The starting design is a 114-residue nanobody that sits side-on against a bacterial DUF5615 domain-containing protein, using its framework as well as all three CDR loops.

Target sequence: MASMSDFIVYLDECLDSDKLIALLKREGWAVISPRDVGTLGRSDANHLEFCAQHGYSLLTADPDDFLALHRQWQAQGRKHSGILAVYAERDLSKNMSDHDIVQAIKKLLASGVPIADQFIVLNHWR

Starting nanobody: QVQLQESGGGLVQAGGSLRLSCAASGSVGRIYQMGWYRQAPGKQREFVAISRGGFIDYAGSVKGRFTISRDNAKNTVYLQMNSLEPEDTAVYYCNVISRSILYWGQGTQVTVSA

Folding the sequences together gives this model.
């Protein structure tokens, strides 16, 4: 009776697009949008708190603020359900597309690497 | 396909109590998570309570007054609301995550008069 493969992704506002949502849902993952749960316009700290409270993995393309929060939470002994970060590339033509993001998540999940309580750079999972 | 049926809303005077129910039916698999949200006019939807496995938590504004519980055999979640205040007036929605799909109910109105 394992529910450890229940991957539920929460989209940072910068990634909250109909196209990305549709691609993620096509993989069979529950997708949480700030619009649906009343977190639009809240701080990065509030988004991470919401995700931890609900068991959601946070997907962000604004990663440095969430890296800082992650390190702060580690120092405080606070736990979260994972932060999946997408960094802009130096060469903008190489930025991860929505398809690239979805494929990176698939590789990550297939790998068995723990997501809970981790800050994971999806660019490395291309 | 999962359908959620909410019930138990209504009009109550401040200080009163209501008990909301949300029953999941249809092709209900293993339910990972059940929860309650609410939306007052002119506001964003707001988290109220969550039950996930053995974990239970609440929004700060309702802690100590509201209690979530669930009956796994009936695939039903409950929200006992005590010491109601006019600020609790909202449409209350349940949600369920089952088989990686998030389902929402259609909502039940709770109105708390002064």
């Amino acid at each position: 009776m394992a529910s450890m493969s229940d991957f539920i992704v929460y989209l940072d506002e910068c990634l909250d697009s109909d196209k990305l949502i549709a691609l993620l849902k096509r993989e069979g993952w529950a997708v949480i949008s700030p619009r649906d749960v009343g977190t639009l316009g809240r701080s990065d700290a509030n988004h991470l708190e919401f995700c931890a409270q609900h068991g959601y993995s946070l997907l962000t393309a604004d990663p440095d603020d969430f890296l800082a929060l992650h390190r702060q939470w580690q120092a405080q002994g606070r736990k979260h359900s994972g932060i999946l970060a997408v960094y802009a590339e130096r060469d903008l033509s190489k930025n991860m597309s929505d398809h690239d993001i979805v494929q990176a998540i698939k590789k990550l999940l297939a790998s068995g690497v723990p997501i809970a309580d981790q800050f994971i750079v999806l660019n490395h999972w291309r | 396909q999962v359908q959620l049926q909410e019930s138990g809303g209504g009009l109550v005077q401040a200080g009163g109590s209501l008990r909301l129910s949300c029953a999941a039916s249809g092709s209900v698999g293993r339910i990972y998570q059940m929860g309650w949200y609410r939306q007052a006019p002119g506001k964003q939807r707001e988290f109220v309570a969550i039950s996930r496995g053995g974990f239970i938590d609440y929004a700060g504004s309702v802690k100590g007054r509201f209690t979530i519980s669930r009956d796994n055999a009936k695939n039903t979640v409950y929200l006992q609301m005590n010491s109601l205040e006019p600020e609790d007036t909202a449409v209350y929605y349940c949600n369920v995550i089952s088989r990686s799909i998030l389902y929402w109910g259609q909502g039940t109105q709770v109105t708390v008069s002064a």

Numbering is sequential along each chain, with no antibody scheme. In the binder's framework, Tyr37 lies against target Val37 and Phe50 and hydrogen-bonds to target His54, Phe47 covers target Gln53 and His54, and Gln44 reaches target Gly38 and Leu40. CDR2 gathers around the same Gln53 and His54, at the end of a target helix. CDR1 meets target Asp6, Ile8 and Tyr56, while CDR3 meets target Ile8, Trp29 and Ala30.

Structures and outcomes alike are computed, with no assay behind them. Each step makes swaps in the baseline, meaning the best binder so far.

Step 1, R52L/F55N/S100Q, is a large predicted regression from the baseline. Binder Arg52 starts out hydrogen-bonded to the backbone of target Gln53 and His54, Phe55 grazes target Gln53, and Ser100 pairs backbones with target Ala30. The variant cannot be placed reliably. Leucine has no way to replace arginine's hydrogen bonds, which is one plausible cause.

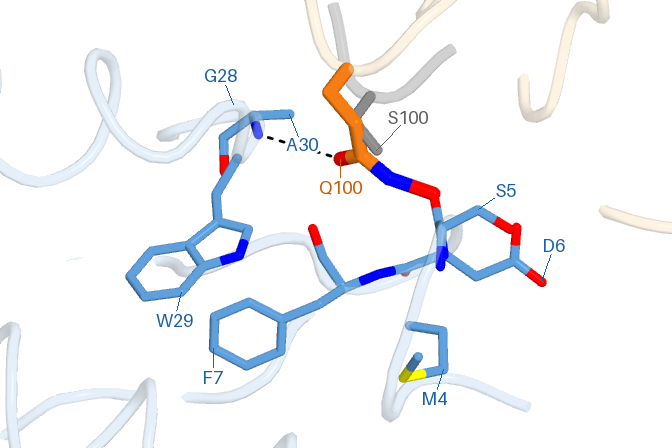
S100Q, with the old side chain gray, the new one orange, and target residues including Ser5, Trp29 and Ala30 blue. These views use one predicted model apiece and draw its polar contacts as dashes; the text follows the consensus of the predictions, so the two can differ.

In step 2, F55T/D57H/I97V shifts predicted binding sharply for the worse. In the baseline, binder Asp57 hydrogen-bonds to target Gln53 and Ile97 rests on target Ile8. A shorter valine could loosen that hydrophobic contact, but without a trustworthy pose the three swaps cannot be separated.

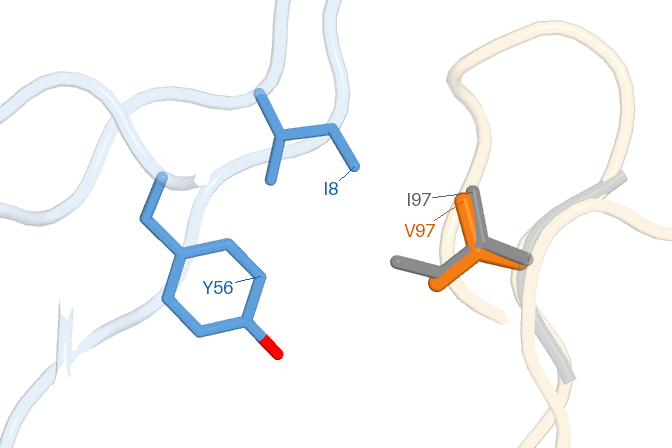
I97V beside target Ile8 and Tyr56.

In step 3, Q33A/D57N/L102A yields what is modelled as a much looser binder. Alanine removes the amide with which binder Gln33 bonds to target Tyr56, while the other swaps alter contacts with target Gln53 and, marginally, Ile32. The new contacts are uncertain, so the lost amide is only a suspect.

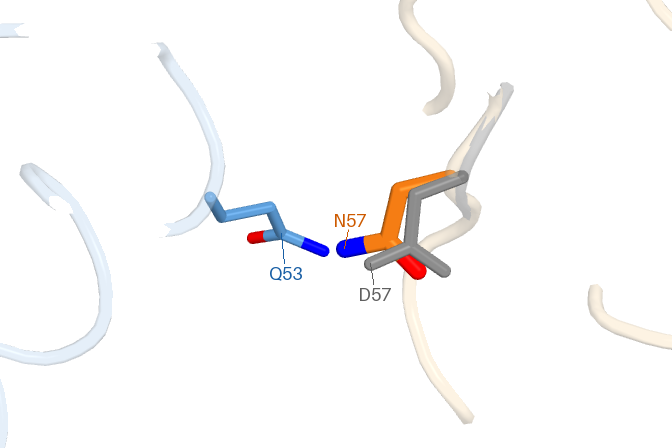
D57N near target Gln53, with the variant laid onto the earlier pose.

Following Q33T/D57M in step 4, predicted affinity falls steeply. The same hydrogen bonds to target Tyr56 and Gln53 are at stake, and no dependable complex emerges. Threonine is polar but may be too short to stand in for glutamine, and methionine is a poor hydrogen-bond partner.

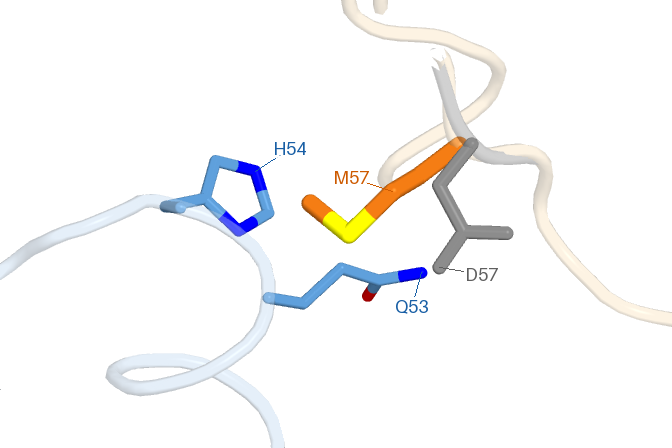
D57M superposed on the earlier pose, beside target Gln53 and His54.

Step 5, S100R/I101V, seems strongly unfavorable to computed binding. Binder Ser100 lies close against target Trp29 and Ala30, whereas Ile101 only brushes the latter. Arginine may be too bulky for that strand edge, though the variant's placement is too uncertain to confirm it.

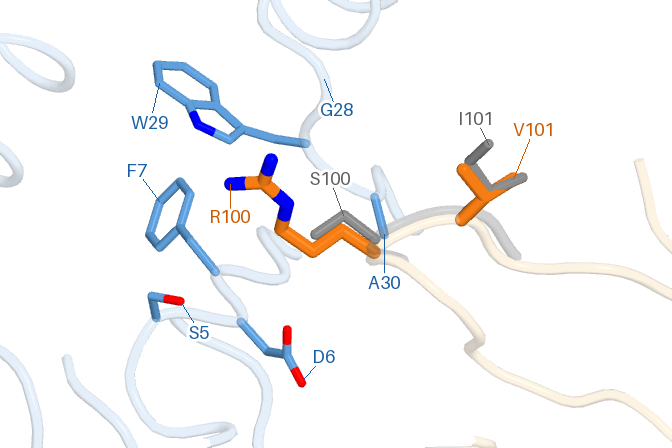
S100R/I101V laid onto the earlier pose, near target Ser5, Trp29 and Ala30.

Step 6, Y32R/R52F/D57E, is a major predicted setback. It takes the ring of binder Tyr32 off target Asp6 and Ile8, removes the hydrogen-bond donors of binder Arg52, and lengthens the acid facing target Gln53. Any of these could explain why the variant finds no convincing position.

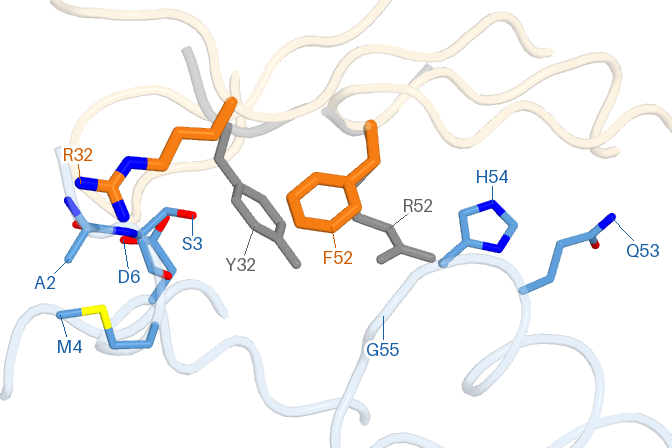
Y32R/R52F overlaid on the earlier pose, with target Asp6, Gln53, His54 and Gly55.

In step 7, R99G/S100N shifts predicted binding favorably. Binder Asn100 keeps serine's contacts with target Trp29 and Ala30, and adds packing against target Ser5 and a hydrogen bond to the backbone of target Gly28. Elsewhere, binder Gln33 and Ile97 settle against target Tyr56, and Arg52 gains a bond to the backbone of target Ala52. Binder position 99 has no lasting contact before or after, though glycine might help the loop adjust. Both swaps enter the baseline.

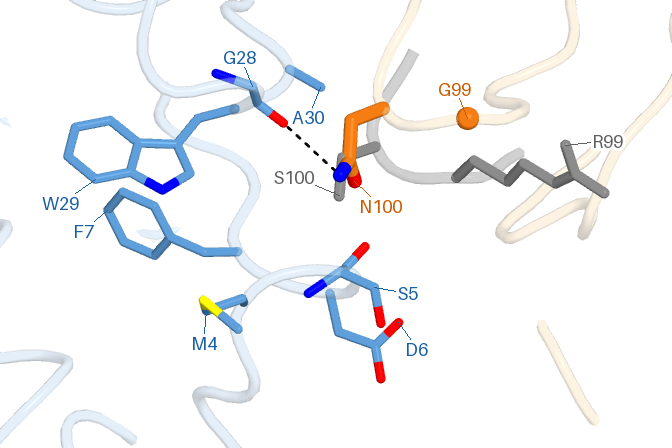
R99G/S100N with target Ser5, Gly28, Trp29 and Ala30.

In step 8, Q33S/R52H/N100W gives a binder expected to be far looser. Two swaps shorten side chains that bond to target Tyr56 and the helix end, and the third puts a large indole where binder Asn100 fits against target Gly28 and Trp29. Lost reach and crowding are both plausible, but there is no reliable pose to check.

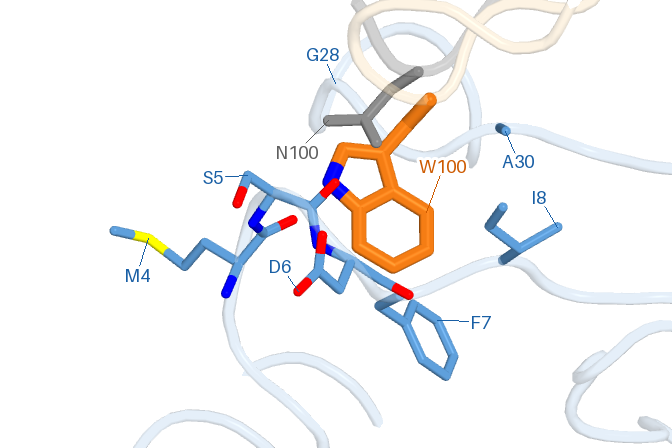
N100W placed on the earlier pose, among target Ser5, Phe7, Gly28 and Ala30.

With D57N/L102P in step 9, computed affinity drops sharply. In the baseline, binder Asp57 bonds to target Gln53 and Leu102 now leans on target Ile32. Asparagine can still form hydrogen bonds, whereas proline restricts the backbone and might disturb CDR3. The variant's own contacts remain unresolved.

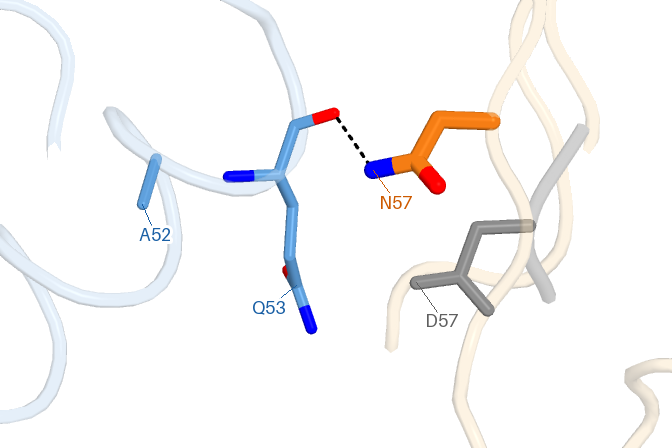
D57N beside target Ala52 and Gln53.

Step 10, I97V/N100T, appears very unfavorable to predicted binding. Valine trims a carbon from binder Ile97, which spans target Ile8 and Tyr56, and threonine replaces the amide beside target Gly28. These modest changes leave no well-defined complex, and thinner hydrophobic packing may be part of the reason.

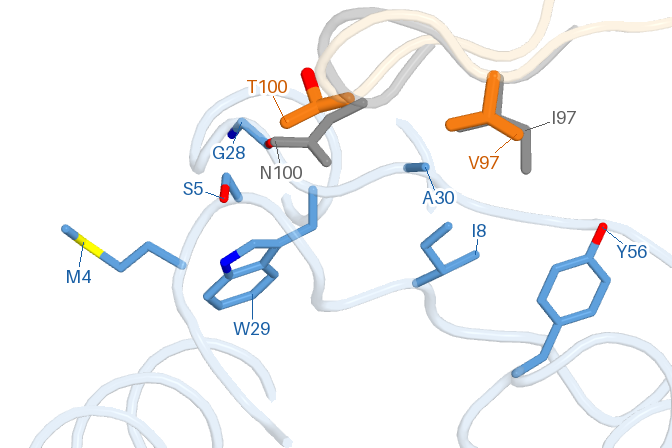
I97V/N100T laid onto the earlier pose, with target Ile8, Gly28, Trp29 and Tyr56.

Step 11, D57T/L102P, is modelled as a severe regression. It disturbs the same contacts with target Gln53 and Ile32 as step 9, and again the binder cannot be positioned with confidence. Proline is common to both steps, but so is the loss of binder Asp57, so neither is isolated.

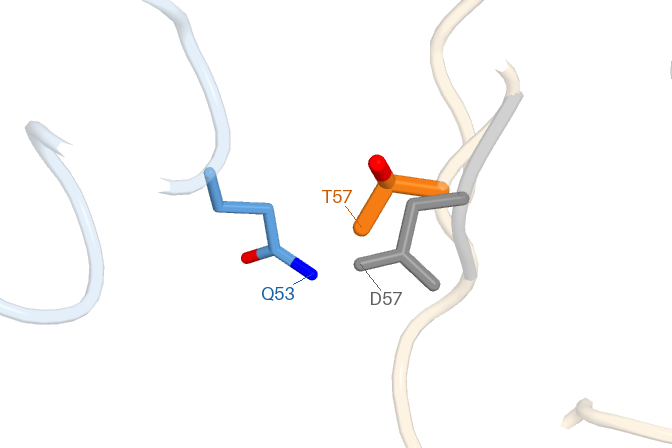
D57T superposed on the earlier pose, next to target Gln53.

In step 12, F55W/D57A moves predicted binding far in the unfavorable direction. Alanine has no polar group to offer target Gln53, and tryptophan enlarges a ring that only skims that residue. The added bulk apparently does not make up for the change, although the new geometry is uncertain.

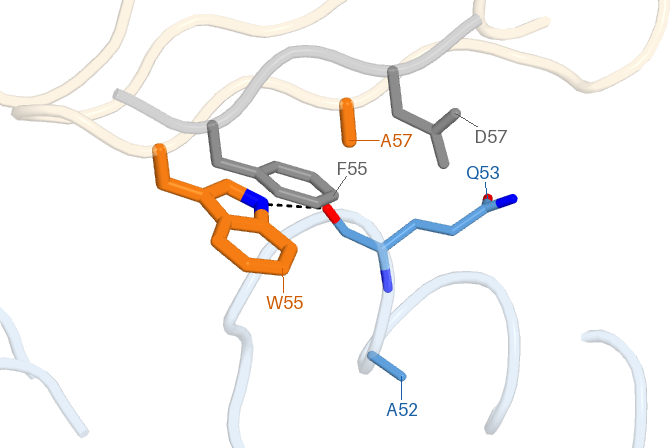
F55W/D57A beside target Ala52 and Gln53.

In step 13, R52H/F55Q/I97Y yields a much weaker binder in the prediction. Histidine probably cannot reach along the backbone of target Ala52 to His54 as binder Arg52 does, and tyrosine may overfill the space by target Ile8 and Tyr56. Binder Phe55 has little contact to lose. With no credible pose, these remain inferences.

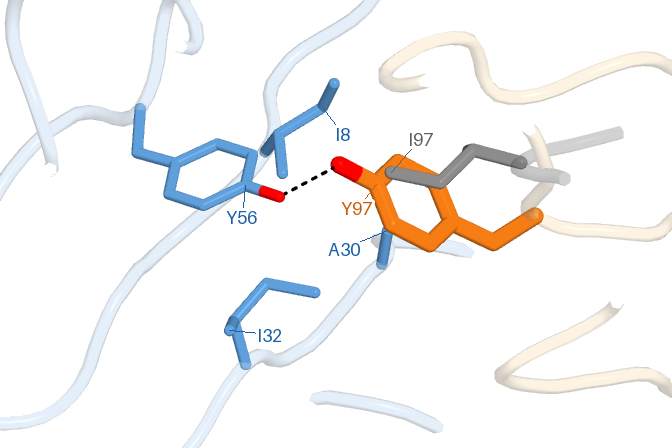
I97Y among target Ile8, Ala30, Ile32 and Tyr56.

Following Y32L/D57N/N100T in step 14, predicted affinity increases. The pose shifts too. Binder Tyr32 had touched target Ile8 and bonded to the backbone of target Gly55, whereas Leu32 merely grazes target Ser5 and Asp6. Binder Asn57 now bonds to the backbone of target Gln53. Binder Thr100 gives up the hydrogen bonds made at that position and lies against target Lys25, Gly28 and Trp29.

Elsewhere, binder Tyr37 moves its packing from target Val37 to His54, and binder Gln44 leaves target Gly38 and Leu40. The backbone of binder Arg45 picks up target Arg42, and binder Arg52 reaches the backbone of target Asp6. Both D57N and N100T appeared in losing combinations, so the gain may depend on this reseating, which no single swap can claim. All three are carried forward.

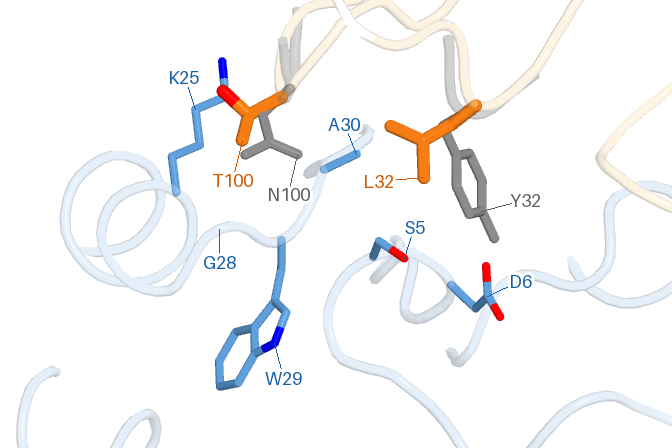
Y32L/N100T near target Ser5, Asp6, Lys25 and Trp29, with the old binder laid onto the new pose.

Step 15, F55L/I101D, seems favorable to modelled binding. Binder Ile101 has no consistent partner, but Asp101 forms a salt bridge with target Lys25, a natural match of charges. Binder Leu55 keeps only target His54 from the Gln53 to Gly55 stretch that phenylalanine covers in the shifted pose, while binder Ile97 gains packing on target Ile32 and Tyr56. The salt bridge is an attractive explanation, though it is not tested alone. Both swaps join the baseline.

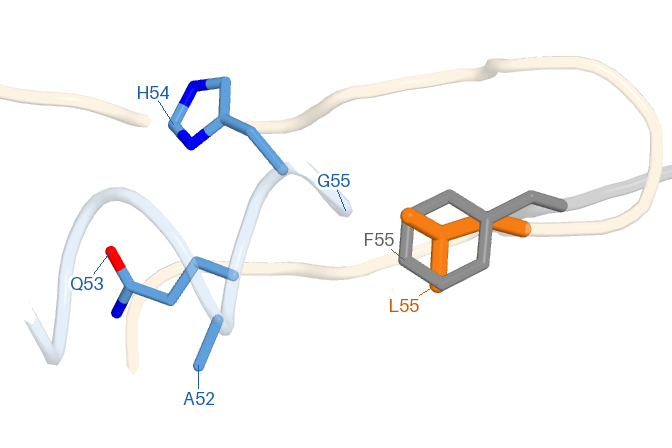
F55L beside target Ala52, Gln53, His54 and Gly55.

Step 16, I97V/L102P, is a predicted regression. Binder Ile97 fits against target Ile8, Ile32 and Tyr56, which valine only just reaches. Proline retains leucine's contacts with target Ile32 and Asp36, and binder Thr100 even gains a backbone bond to target Val31. The underfilled hydrophobic patch is therefore the likelier cause, although proline may carry its own cost.

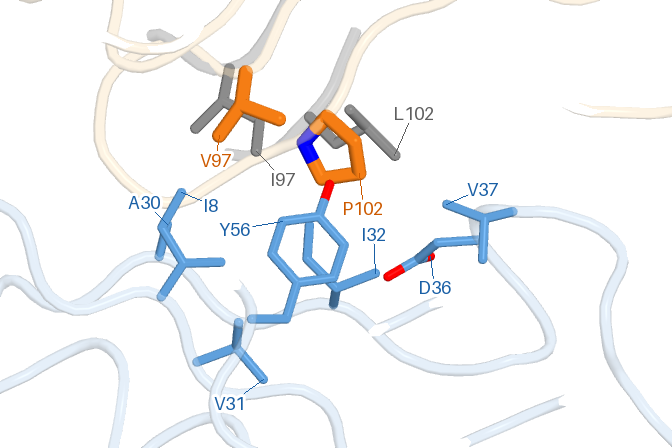
I97V/L102P with target Ile8, Ile32, Asp36 and Tyr56.

In step 17, R52K/L102I shifts computed binding unfavorably. Binder Arg52 bonds to the backbone of target Asp6, His54 and Gly55. Lysine keeps the charge and the packing against target Ile8 but loses those bonds, while isoleucine preserves the contacts of binder Leu102. This suggests that the site needs the broad, multi-donor guanidinium group more than charge alone.

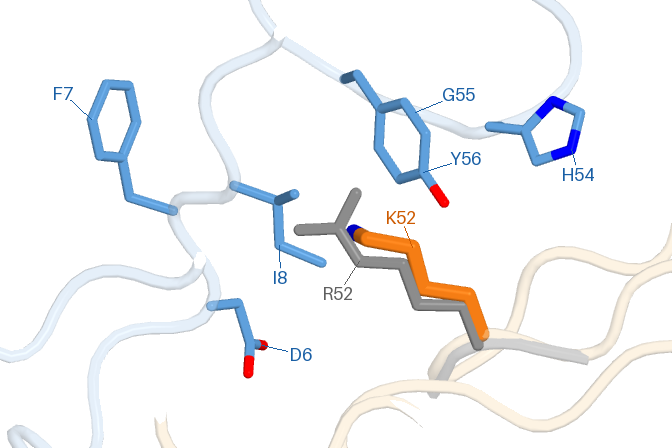
R52K among target Asp6, Ile8, His54 and Gly55.

In step 18, G54R/T100S produces a binder predicted to be looser. Binder position 54 makes no persistent contact as either residue. Serine at binder position 100 keeps target Lys25 but loses target Gly28 and Trp29, so threonine's methyl probably supplies useful packing. Replacing glycine could also strain CDR2.

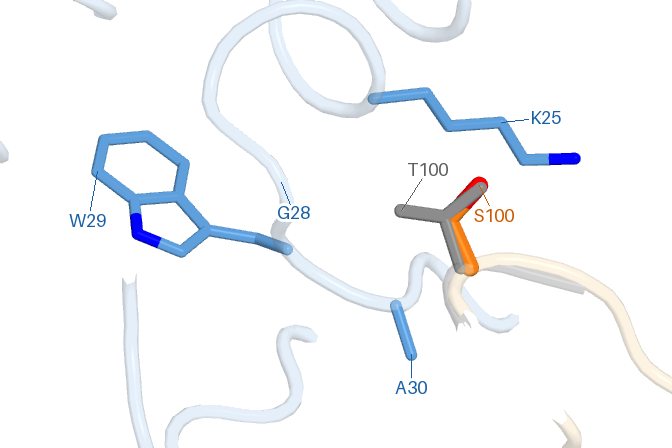
T100S beside target Lys25, Gly28, Trp29 and Ala30.

After N57D/L102G in step 19, expected affinity decreases. Binder Asp57 only brushes target Gln53, where asparagine bonds to the backbone, perhaps because aspartate lacks the amide donor. Glycine abandons target Ile32 and Asp36, and binder Ile97 loses target Tyr56 as well. Either swap could account for the decline, and neither is kept.

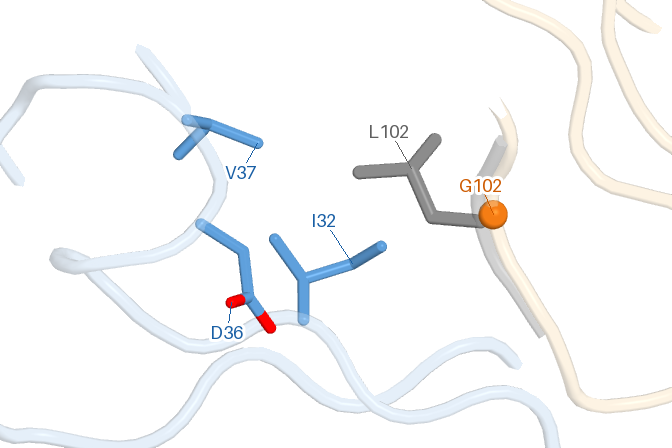
L102G beside target Ile32, Asp36 and Val37.

The best design overall is the baseline from step 15, carrying Y32L/F55L/D57N/R99G/S100T/I101D relative to the start. It is predicted to bind far better than the starting nanobody, and its interface is modelled with confidence.

Final nanobody: QVQLQESGGGLVQAGGSLRLSCAASGSVGRILQMGWYRQAPGKQREFVAISRGGLINYAGSVKGRFTISRDNAKNTVYLQMNSLEPEDTAVYYCNVISGTDLYWGQGTQVTVSA

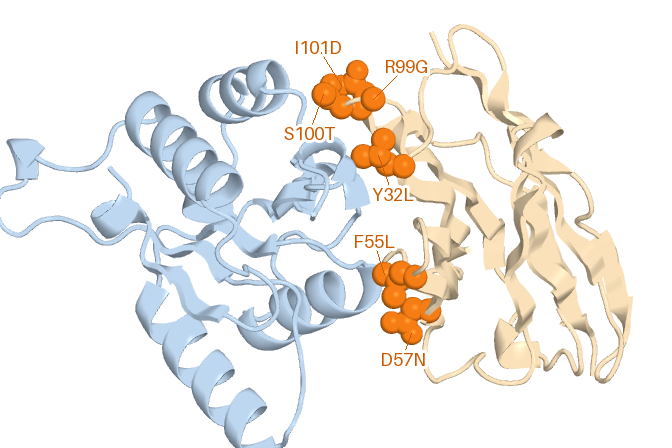
The whole final complex, with the target pale blue, the binder pale orange, and side chains that differ from the start as orange spheres.

Against this target, the predictions favor a binder that holds both the helix end and the neighboring hydrophobic patch. The best-supported choices are arginine at binder position 52, bonding to the target backbone, and isoleucine at 97, filling the space between target Ile8, Ile32 and Tyr56. Binder Gln33 bonds to target Tyr56, and Leu102 covers target Ile32 and Asp36. Binder Tyr37, Phe47 and Ile50 surround target His54, Arg30 pairs with target Asp6, and Trp104 meets target Asp36 and Val37, though none of these five is varied.

In the final pose, the predictions also favor threonine at binder position 100 against target Trp29, an acid at 101 facing target Lys25, and an amide at 57 for the backbone of target Gln53. Leucines at binder positions 32 and 55 suffice to touch target Ile8 and His54, respectively. The predictions disfavor designs that replace binder Arg52, shorten Gln33, shrink or enlarge Ile97, put a long or bulky residue at 100, or give up Leu102. Every swap is made in company, so these preferences are inferred from combinations, and a swap that loses with one set of partners can belong to a winning design with another.